The target is a eukaryotic cyclin-like domain-containing protein.

Target sequence: MQKESRTVTLQNGKRRIQQLASQMNLNQHCVDTAFNFFKMAVSKQMTRGRKHTHVIAACLYLTCRAEKTPHMLLDFSDVLQVNVYTLGRTYLHLAKELCINLPDVGQ

Starting nanobody, numbered sequentially along the chain: QVQLQESGGGLVEAGGSLRLSCLGSGLISSIDAMGWFRQAPGKEREFVASINLSSGSTNYADSVKGRFTISRDNAKNTVYLQMSSLKPEDTAVYYCAGEGPRPLPVWGQGTQVTVSS

All structures and binding changes described here are computed predictions, not experimental observations.

## Variant 1: Ile51Phe

The binder's Ile51, in CDR2, only grazes the target's Pro70. Can Ile51Phe be regarded as beneficial for engaging the target?

Prediction: No, it is detrimental relative to the parent, meaning the best design so far, which changes only when a variant beats it.

Phenylalanine also just grazes Pro70. Elsewhere, binder Glu44 gains a hydrogen bond to target Gln81, and binder Pro101 meets target Val105. These gains don't explain the decline.

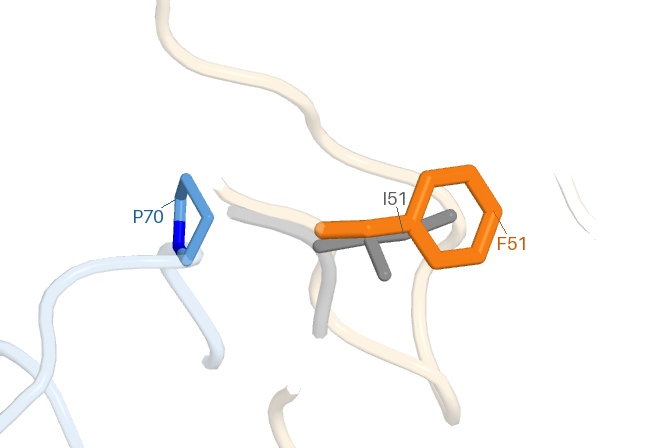
Ile51Phe near Pro70, with the old side chain in gray, the new one in orange and target residues in blue. In every panel, a dashed line is a polar contact in that particular model; the text follows the consensus of the predictions, so the two can differ.

## Variant 2: Ser54Lys

Ser54, in the binder's CDR2, brushes the target's Lys68. Does the Ser54Lys variant still hold onto the target as well as before?

Prediction: No, it holds on less well.

The new lysine lies against Lys68, and binder Phe37 picks up target Met72. Bringing positive charges together probably costs more than the extra packing returns.

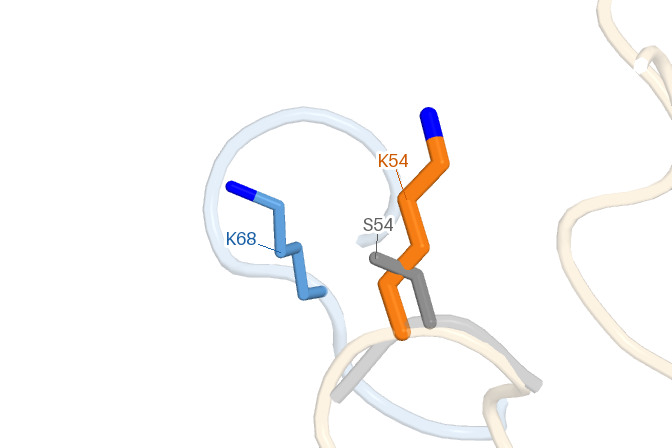
Ser54Lys beside the target's Lys68.

## Variant 3: Ile51Phe and Glu99Asn

Binder Ile51 skims target Pro70. Glu99, in CDR3, hydrogen-bonds to the target's Tyr61 and Leu73 backbone while packing against Tyr61, Met72 and Leu73. How do Ile51Phe and Glu99Asn change affinity?

Prediction: They probably lower it sharply.

Phe51 stays peripheral. Asn99 keeps the hydrogen bonds and the Met72 contact but no longer packs against Tyr61 or Leu73. Ile51Phe alone was less damaging, so glutamate's reach or charge seems to matter.

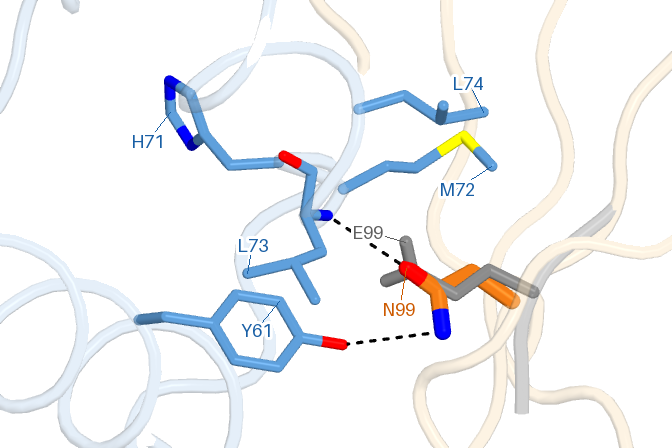
Glu99Asn among the target's Tyr61, Met72 and Leu73.

## Variant 4: Asn59Gln

The binder's Asn59, in CDR2, makes glancing contact with the target's Asn25, Pro70 and His71. Would Asn59Gln bind better or worse than the parent?

Prediction: Better, and it becomes the new parent.

Gln59 settles against Pro70 and His71 and hydrogen-bonds to His71 and target Asp75, although binder Asn52 slips off Pro70. In this parent, an extra methylene appears to bring the amide within reach of its partners.

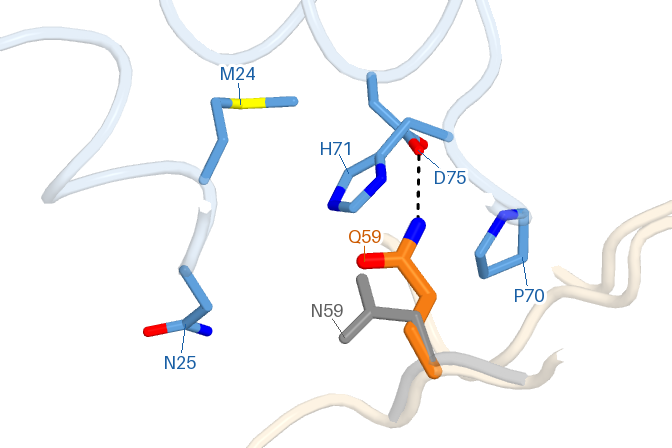
Asn59Gln with the target's Pro70, His71 and Asp75.

## Variant 5: Ser50Arg and Gln59Glu

In CDR2, binder Ser50 hydrogen-bonds to the backbone of target Pro70. Gln59 rests on Pro70 and His71 and bonds to target His71 and Asp75. Can Ser50Arg with Gln59Glu be regarded as beneficial?

Prediction: No, the pair is highly detrimental.

Arg50 packs against Pro70 and Asp75 and forms a salt bridge with the latter, but the backbone bond is gone. Glu59 keeps only Pro70. Arginine may crowd the site, or glutamate may repel Asp75; their effects can't be separated.

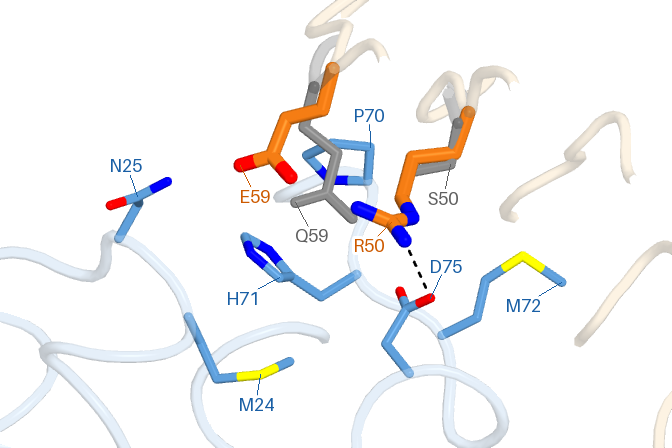
Ser50Arg and Gln59Glu around the target's Pro70, His71 and Asp75.

## Variant 6: Asn52Tyr

The binder's Asn52, in CDR2, leans on target Lys68 and hydrogen-bonds to the Thr69 backbone. Does the Asn52Tyr variant hold on as well as before?

Prediction: No, it holds on far less well.

No reliable bound arrangement emerges. A large ring probably cannot fit where a compact amide meets the backbone of the target's loop.

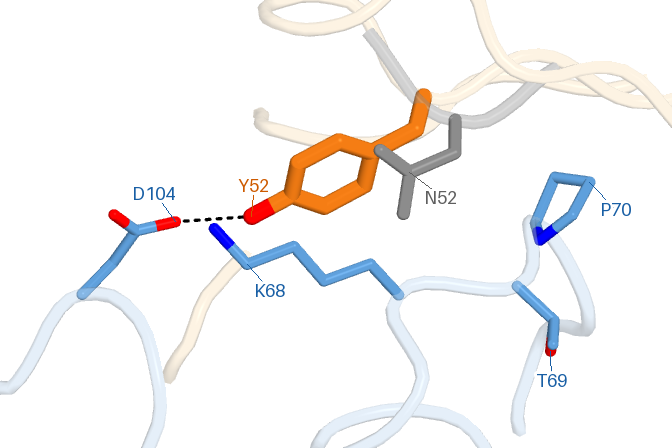
Asn52Tyr by the target's Lys68, Thr69 and Pro70.

## Variant 7: Pro103Ala

The binder's Pro103, in CDR3, nestles among the target's helical Tyr61, Leu73, Tyr91 and Leu92. How does Pro103Ala change affinity?

Prediction: It probably leaves it unchanged, so the parent stays.

Alanine makes no lasting contact, and binder Glu99 stops packing against Tyr61. Gains elsewhere may compensate: binder Ser50 and Ser57 meet target Met72 and Pro70, respectively, and Glu99 bonds to the target's Leu74 backbone.

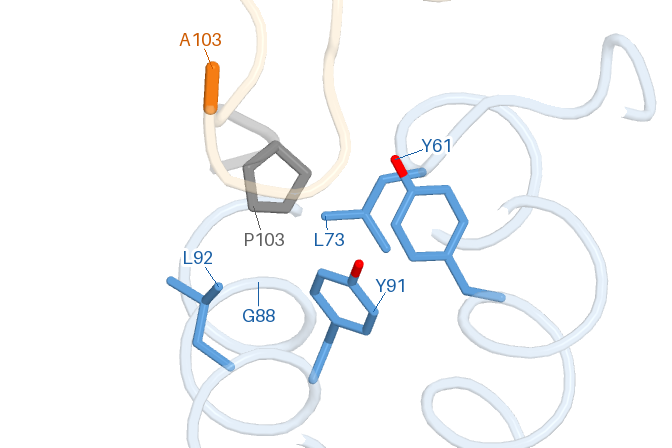
Pro103Ala facing the target's Tyr61, Leu73, Tyr91 and Leu92.

## Variant 8: Pro101Leu and Pro105Tyr

In CDR3, binder Pro101 lightly touches target residues including Arg65, Tyr91 and Leu92, while binder Pro105 sits against target Leu74 and Val84. Would Pro101Leu with Pro105Tyr bind better or worse than the parent?

Prediction: Much worse.

The binder's placement becomes uncertain. Losing these prolines may loosen CDR3, or the larger side chains may clash, and either mutation could be responsible.

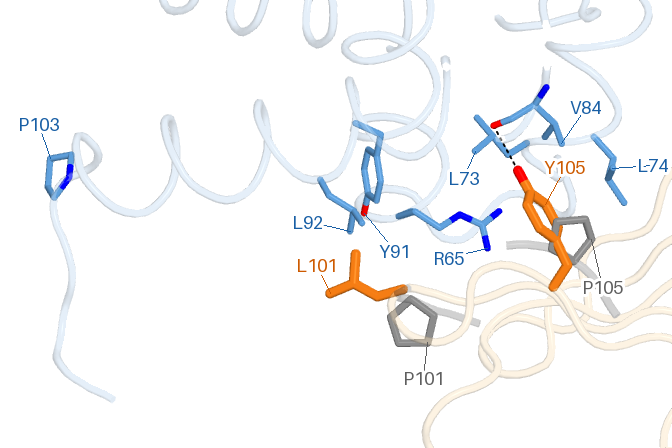
Pro101Leu and Pro105Tyr near the target's Leu74, Val84, Tyr91 and Leu92.

## Variant 9: Ser29Gly and Ala33Pro

In CDR1, binder Ser29 shares a backbone hydrogen bond with target Gly106, and Ala33 just reaches target Met72. Can Ser29Gly with Ala33Pro be regarded as beneficial?

Prediction: Yes, it is beneficial, and both mutations carry forward.

Gly29 has no persistent partner, while Pro33 packs against target Arg65, Pro70 and Met72. Binder Asp32 trades its salt bridge with Arg65 for a backbone hydrogen bond, and Ser50 gains Met72. Glu99 adds a bond to the target's Leu74 backbone but loses its Tyr61 packing. Proline's ring may fill a gap and stiffen CDR1, though this variant cannot apportion the credit.

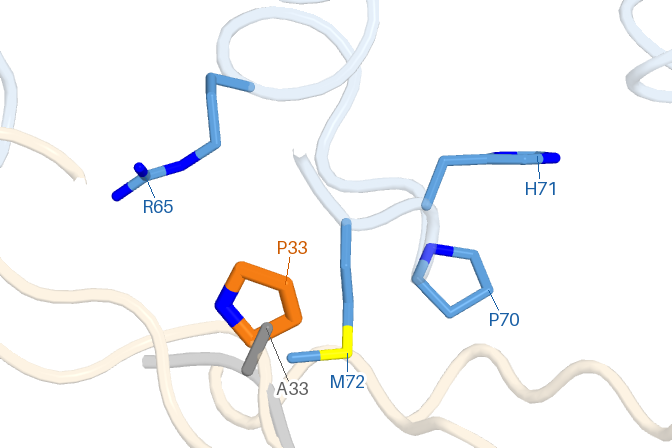
Ala33Pro against the target's Arg65, Pro70 and Met72.

## Variant 10: Gly35Asn and Ser54Arg

The binder's Gly35, in CDR1, is in faint contact with target Met72, as is Ser54 with target Lys68. With Gly35Asn and Ser54Arg, does the binder hold on as well as before?

Prediction: No, it holds on much less well.

The complex has no dependable geometry. Arg54 could repel Lys68, echoing the earlier lysine, and Asn35 may lack room where glycine had no side chain.

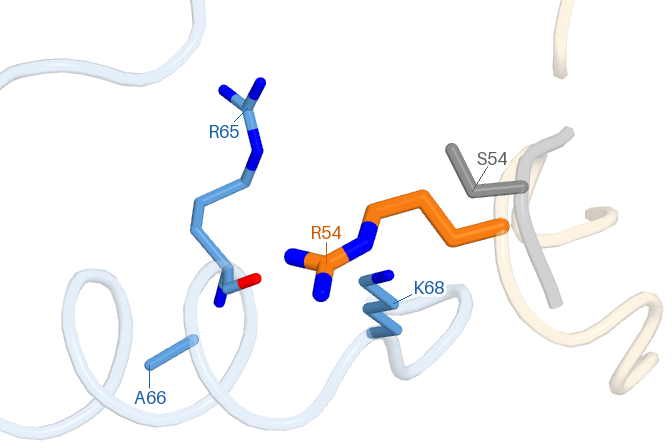
Ser54Arg laid onto the parent's pose, near the target's Arg65 and Lys68.

## Variant 11: Ser30Asp

Binder Ser30, in CDR1, grazes Asp104 near the end of the target chain. How does Ser30Asp change affinity?

Prediction: It probably leaves it unchanged, and the mutation is not kept.

Aspartate brushes target Val105 instead. The position seems too peripheral for the added charge to matter.

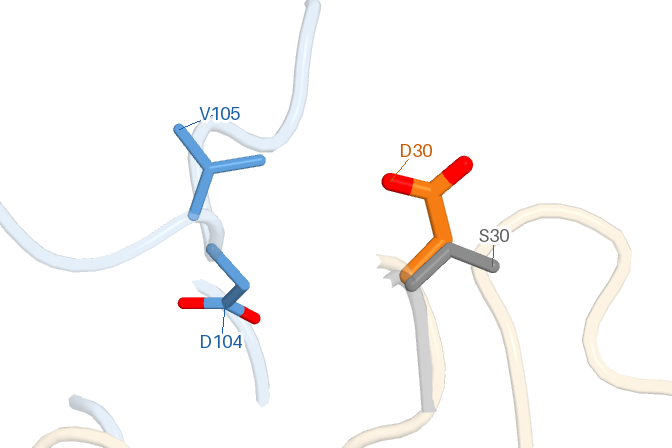
Ser30Asp near the target's Asp104 and Val105.

## Variant 12: Ala97Ser and Pro101Tyr

In CDR3, binder Ala97 skims target Met72 and Leu74, and Pro101 skims target Leu92 and Leu102. Would Ala97Ser with Pro101Tyr bind better or worse than the parent?

Prediction: Worse.

The new residues keep the same marginal contacts, which leave the result unexplained. A hydroxyl in greasy surroundings or a less rigid loop could contribute.

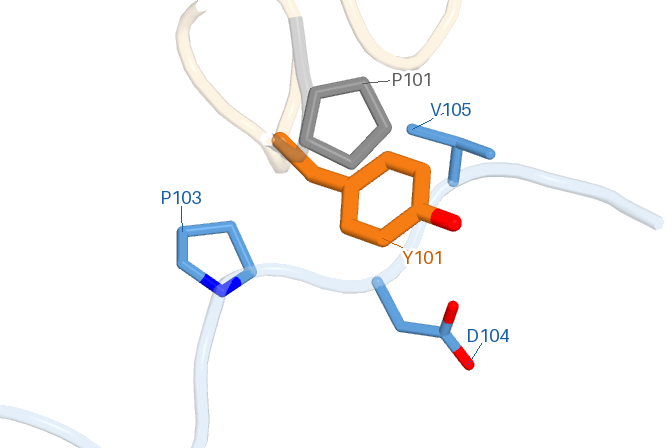
Pro101Tyr beside the target's Pro103, Asp104 and Val105.

## Variant 13: Ile31Thr and Asn52Gly

Binder Ile31, in CDR1, has no regular target partner. Asn52 lies against target Lys68 and Thr69 and bonds to the Thr69 backbone. Can Ile31Thr with Asn52Gly be regarded as beneficial?

Prediction: No, it is detrimental.

Thr31 remains unengaged, and Gly52 only grazes target Pro70. Binder Gln59 also loses target Pro70 and Asp75, and Pro105 loses Val84, while Phe37 gains Asp75. Removing the amide plausibly loosens the grip on the loop, but Ile31Thr may share the blame.

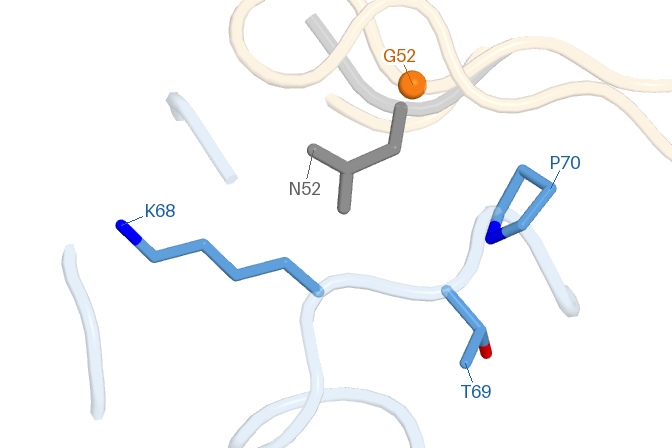
Asn52Gly by the target's Lys68, Thr69 and Pro70.

## Variant 14: Glu99Leu

Binder Glu99 now hydrogen-bonds to target Tyr61 and the backbone of Leu73 and Leu74, and packs against Met72 and Leu73. Does the Glu99Leu variant hold on as well as before?

Prediction: No, its hold is far weaker.

No trustworthy docking remains. Although the neighboring side chains are largely hydrophobic, the site offers hydrogen-bond donors that leucine's side chain cannot satisfy.

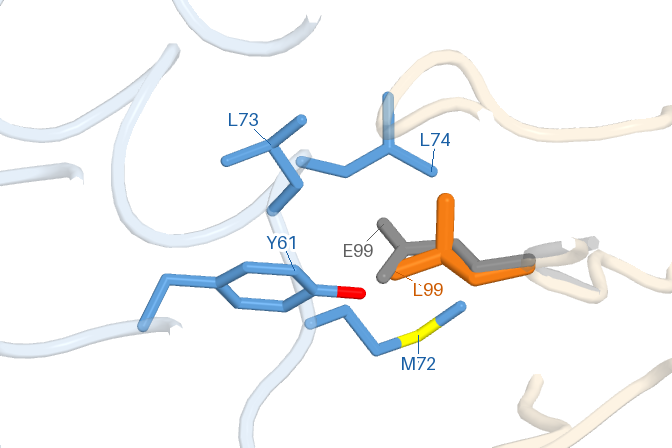
Glu99Leu laid onto the parent's pose, among the target's Tyr61, Met72, Leu73 and Leu74.

## Variant 15: Gln59Asn

In the current parent, binder Gln59 rests on target Pro70 and His71 and bonds to Asp75. How does Gln59Asn change affinity?

Prediction: It probably leaves it unchanged, and glutamine stays.

Asn59 packs against Pro70 alone, and binder Asp32 loses its backbone bond to target Arg65. Glutamine's earlier advantage seems to depend on context, perhaps mattering less now that binder Pro33 also holds this loop.

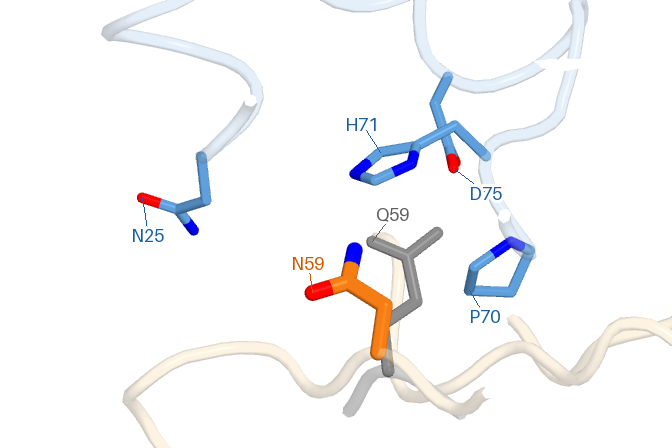
Gln59Asn with the target's Pro70, His71 and Asp75.

## Variant 16: Ile28Thr and Gln59Asn

Binder Ile28, in CDR1, makes no sustained target contact, while Gln59 engages target Pro70, His71 and Asp75. Would Ile28Thr with Gln59Asn bind better or worse than the parent?

Prediction: Neither; about the same, so the parent stands.

Thr28 finds no partner, and the other contacts change as with Gln59Asn alone. Position 28 appears to tolerate this more polar residue.

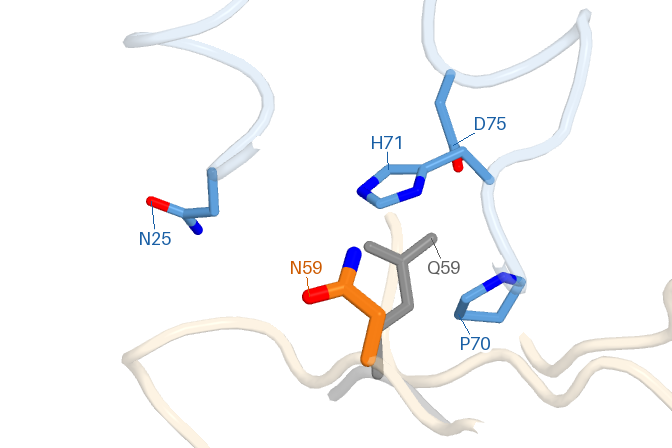
Gln59Asn in the double mutant, near the target's Pro70, His71 and Asp75.

## Variant 17: Pro103Ile

Binder Pro103 occupies the patch formed by target Tyr61, Leu73, Tyr91 and Leu92. Can Pro103Ile be regarded as beneficial?

Prediction: No, it is detrimental.

Isoleucine merely grazes Leu92. Alanine also gave up this packing, without penalty in an earlier parent, so the trouble may be fitting a bulky, branched side chain into the loop.

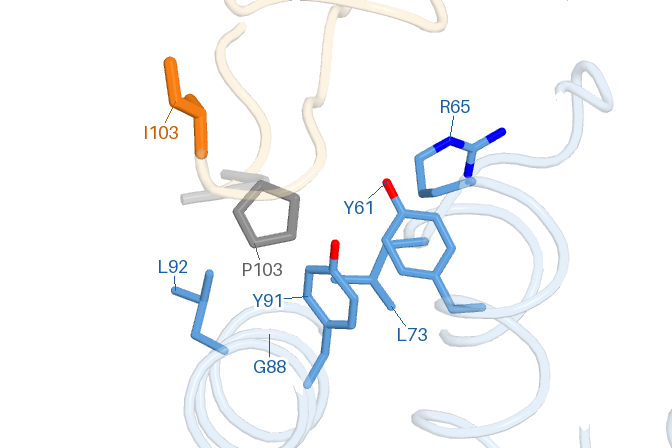
Pro103Ile facing the target's Tyr61, Leu73, Tyr91 and Leu92.

## Variant 18: Ser57Gly

The binder's Ser57, in CDR2, brushes target Lys68 and Pro70. Does the Ser57Gly variant hold on as well as before?

Prediction: Yes, just as well, though it does not displace the parent.

Glycine retains a light touch on Pro70. The serine side chain apparently contributes little.

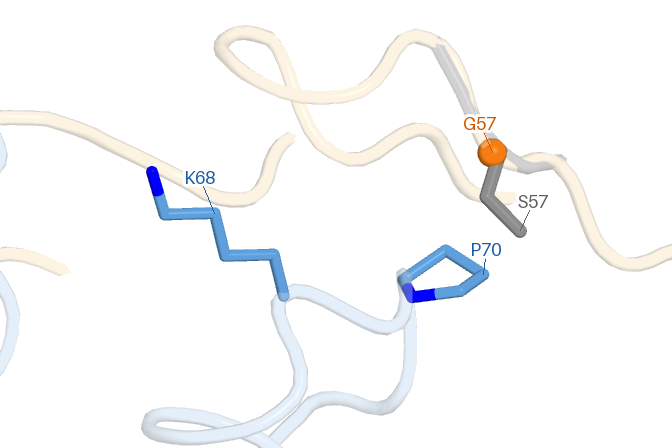
Ser57Gly near the target's Lys68 and Pro70.

## Variant 19: Pro33Ala and Gln59Asn

Binder Pro33 presses against target Arg65, Pro70 and Met72, and Gln59 engages Pro70, His71 and Asp75. How do Pro33Ala and Gln59Asn change affinity?

Prediction: They probably lower it greatly.

Both replacements make only glancing contacts, and binder Phe37 and Ser50 lose Met72. Binder Asp32 reverts to its salt bridge with Arg65, and Glu99 packs against target Tyr61 again. Since Gln59Asn alone was neutral, the drop points to Pro33, at least when position 59 is asparagine.

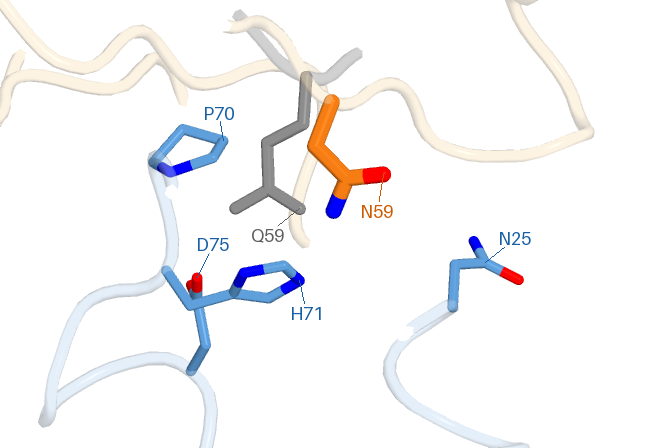
Gln59Asn in the double mutant, beside the target's Asn25, Pro70, His71 and Asp75.

## What this target wants

The best design is variant 9, carrying Ser29Gly, Ala33Pro and Asn59Gln. It has a confidently modelled interface and is predicted to bind far better than the start.

Final sequence: QVQLQESGGGLVEAGGSLRLSCLGSGLIGSIDPMGWFRQAPGKEREFVASINLSSGSTQYADSVKGRFTISRDNAKNTVYLQMSSLKPEDTAVYYCAGEGPRPLPVWGQGTQVTVSS

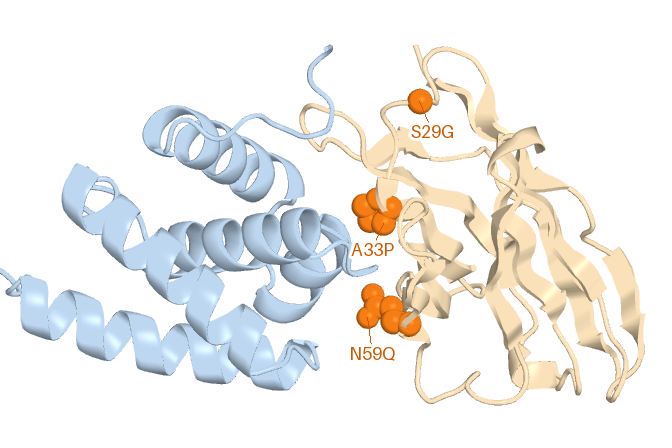
The final complex, with the target in pale blue, the binder in pale orange and side chains that differ from the start as orange spheres.

The predictions favor a close fit around the target's Lys68 to Met72 loop. The binder supplies proline at 33 for packing, and compact polar residues, Ser50, Asn52 and Ser55, to bond with the loop's backbone. An amide suits position 59, with glutamine ahead of asparagine only before the CDR1 mutations.

Against the neighboring helices, the predictions favor glutamate at binder position 99, reaching target Tyr61 and the Leu73 and Leu74 backbone. Binder Pro103, Leu104 and Pro105 cover hydrophobic surface, although alanine is tolerated at 103. In the framework, Phe37 and Trp107 cover target Leu74 and Arg45 pairs with Asp78, but these were never varied.

The predictions argue against a positive charge at binder position 54, bulky replacements at 51, 52 or 103, and a shorter or nonpolar side chain at 99. Positions 28, 30 and 57 accept the changes tried, with no predicted gain.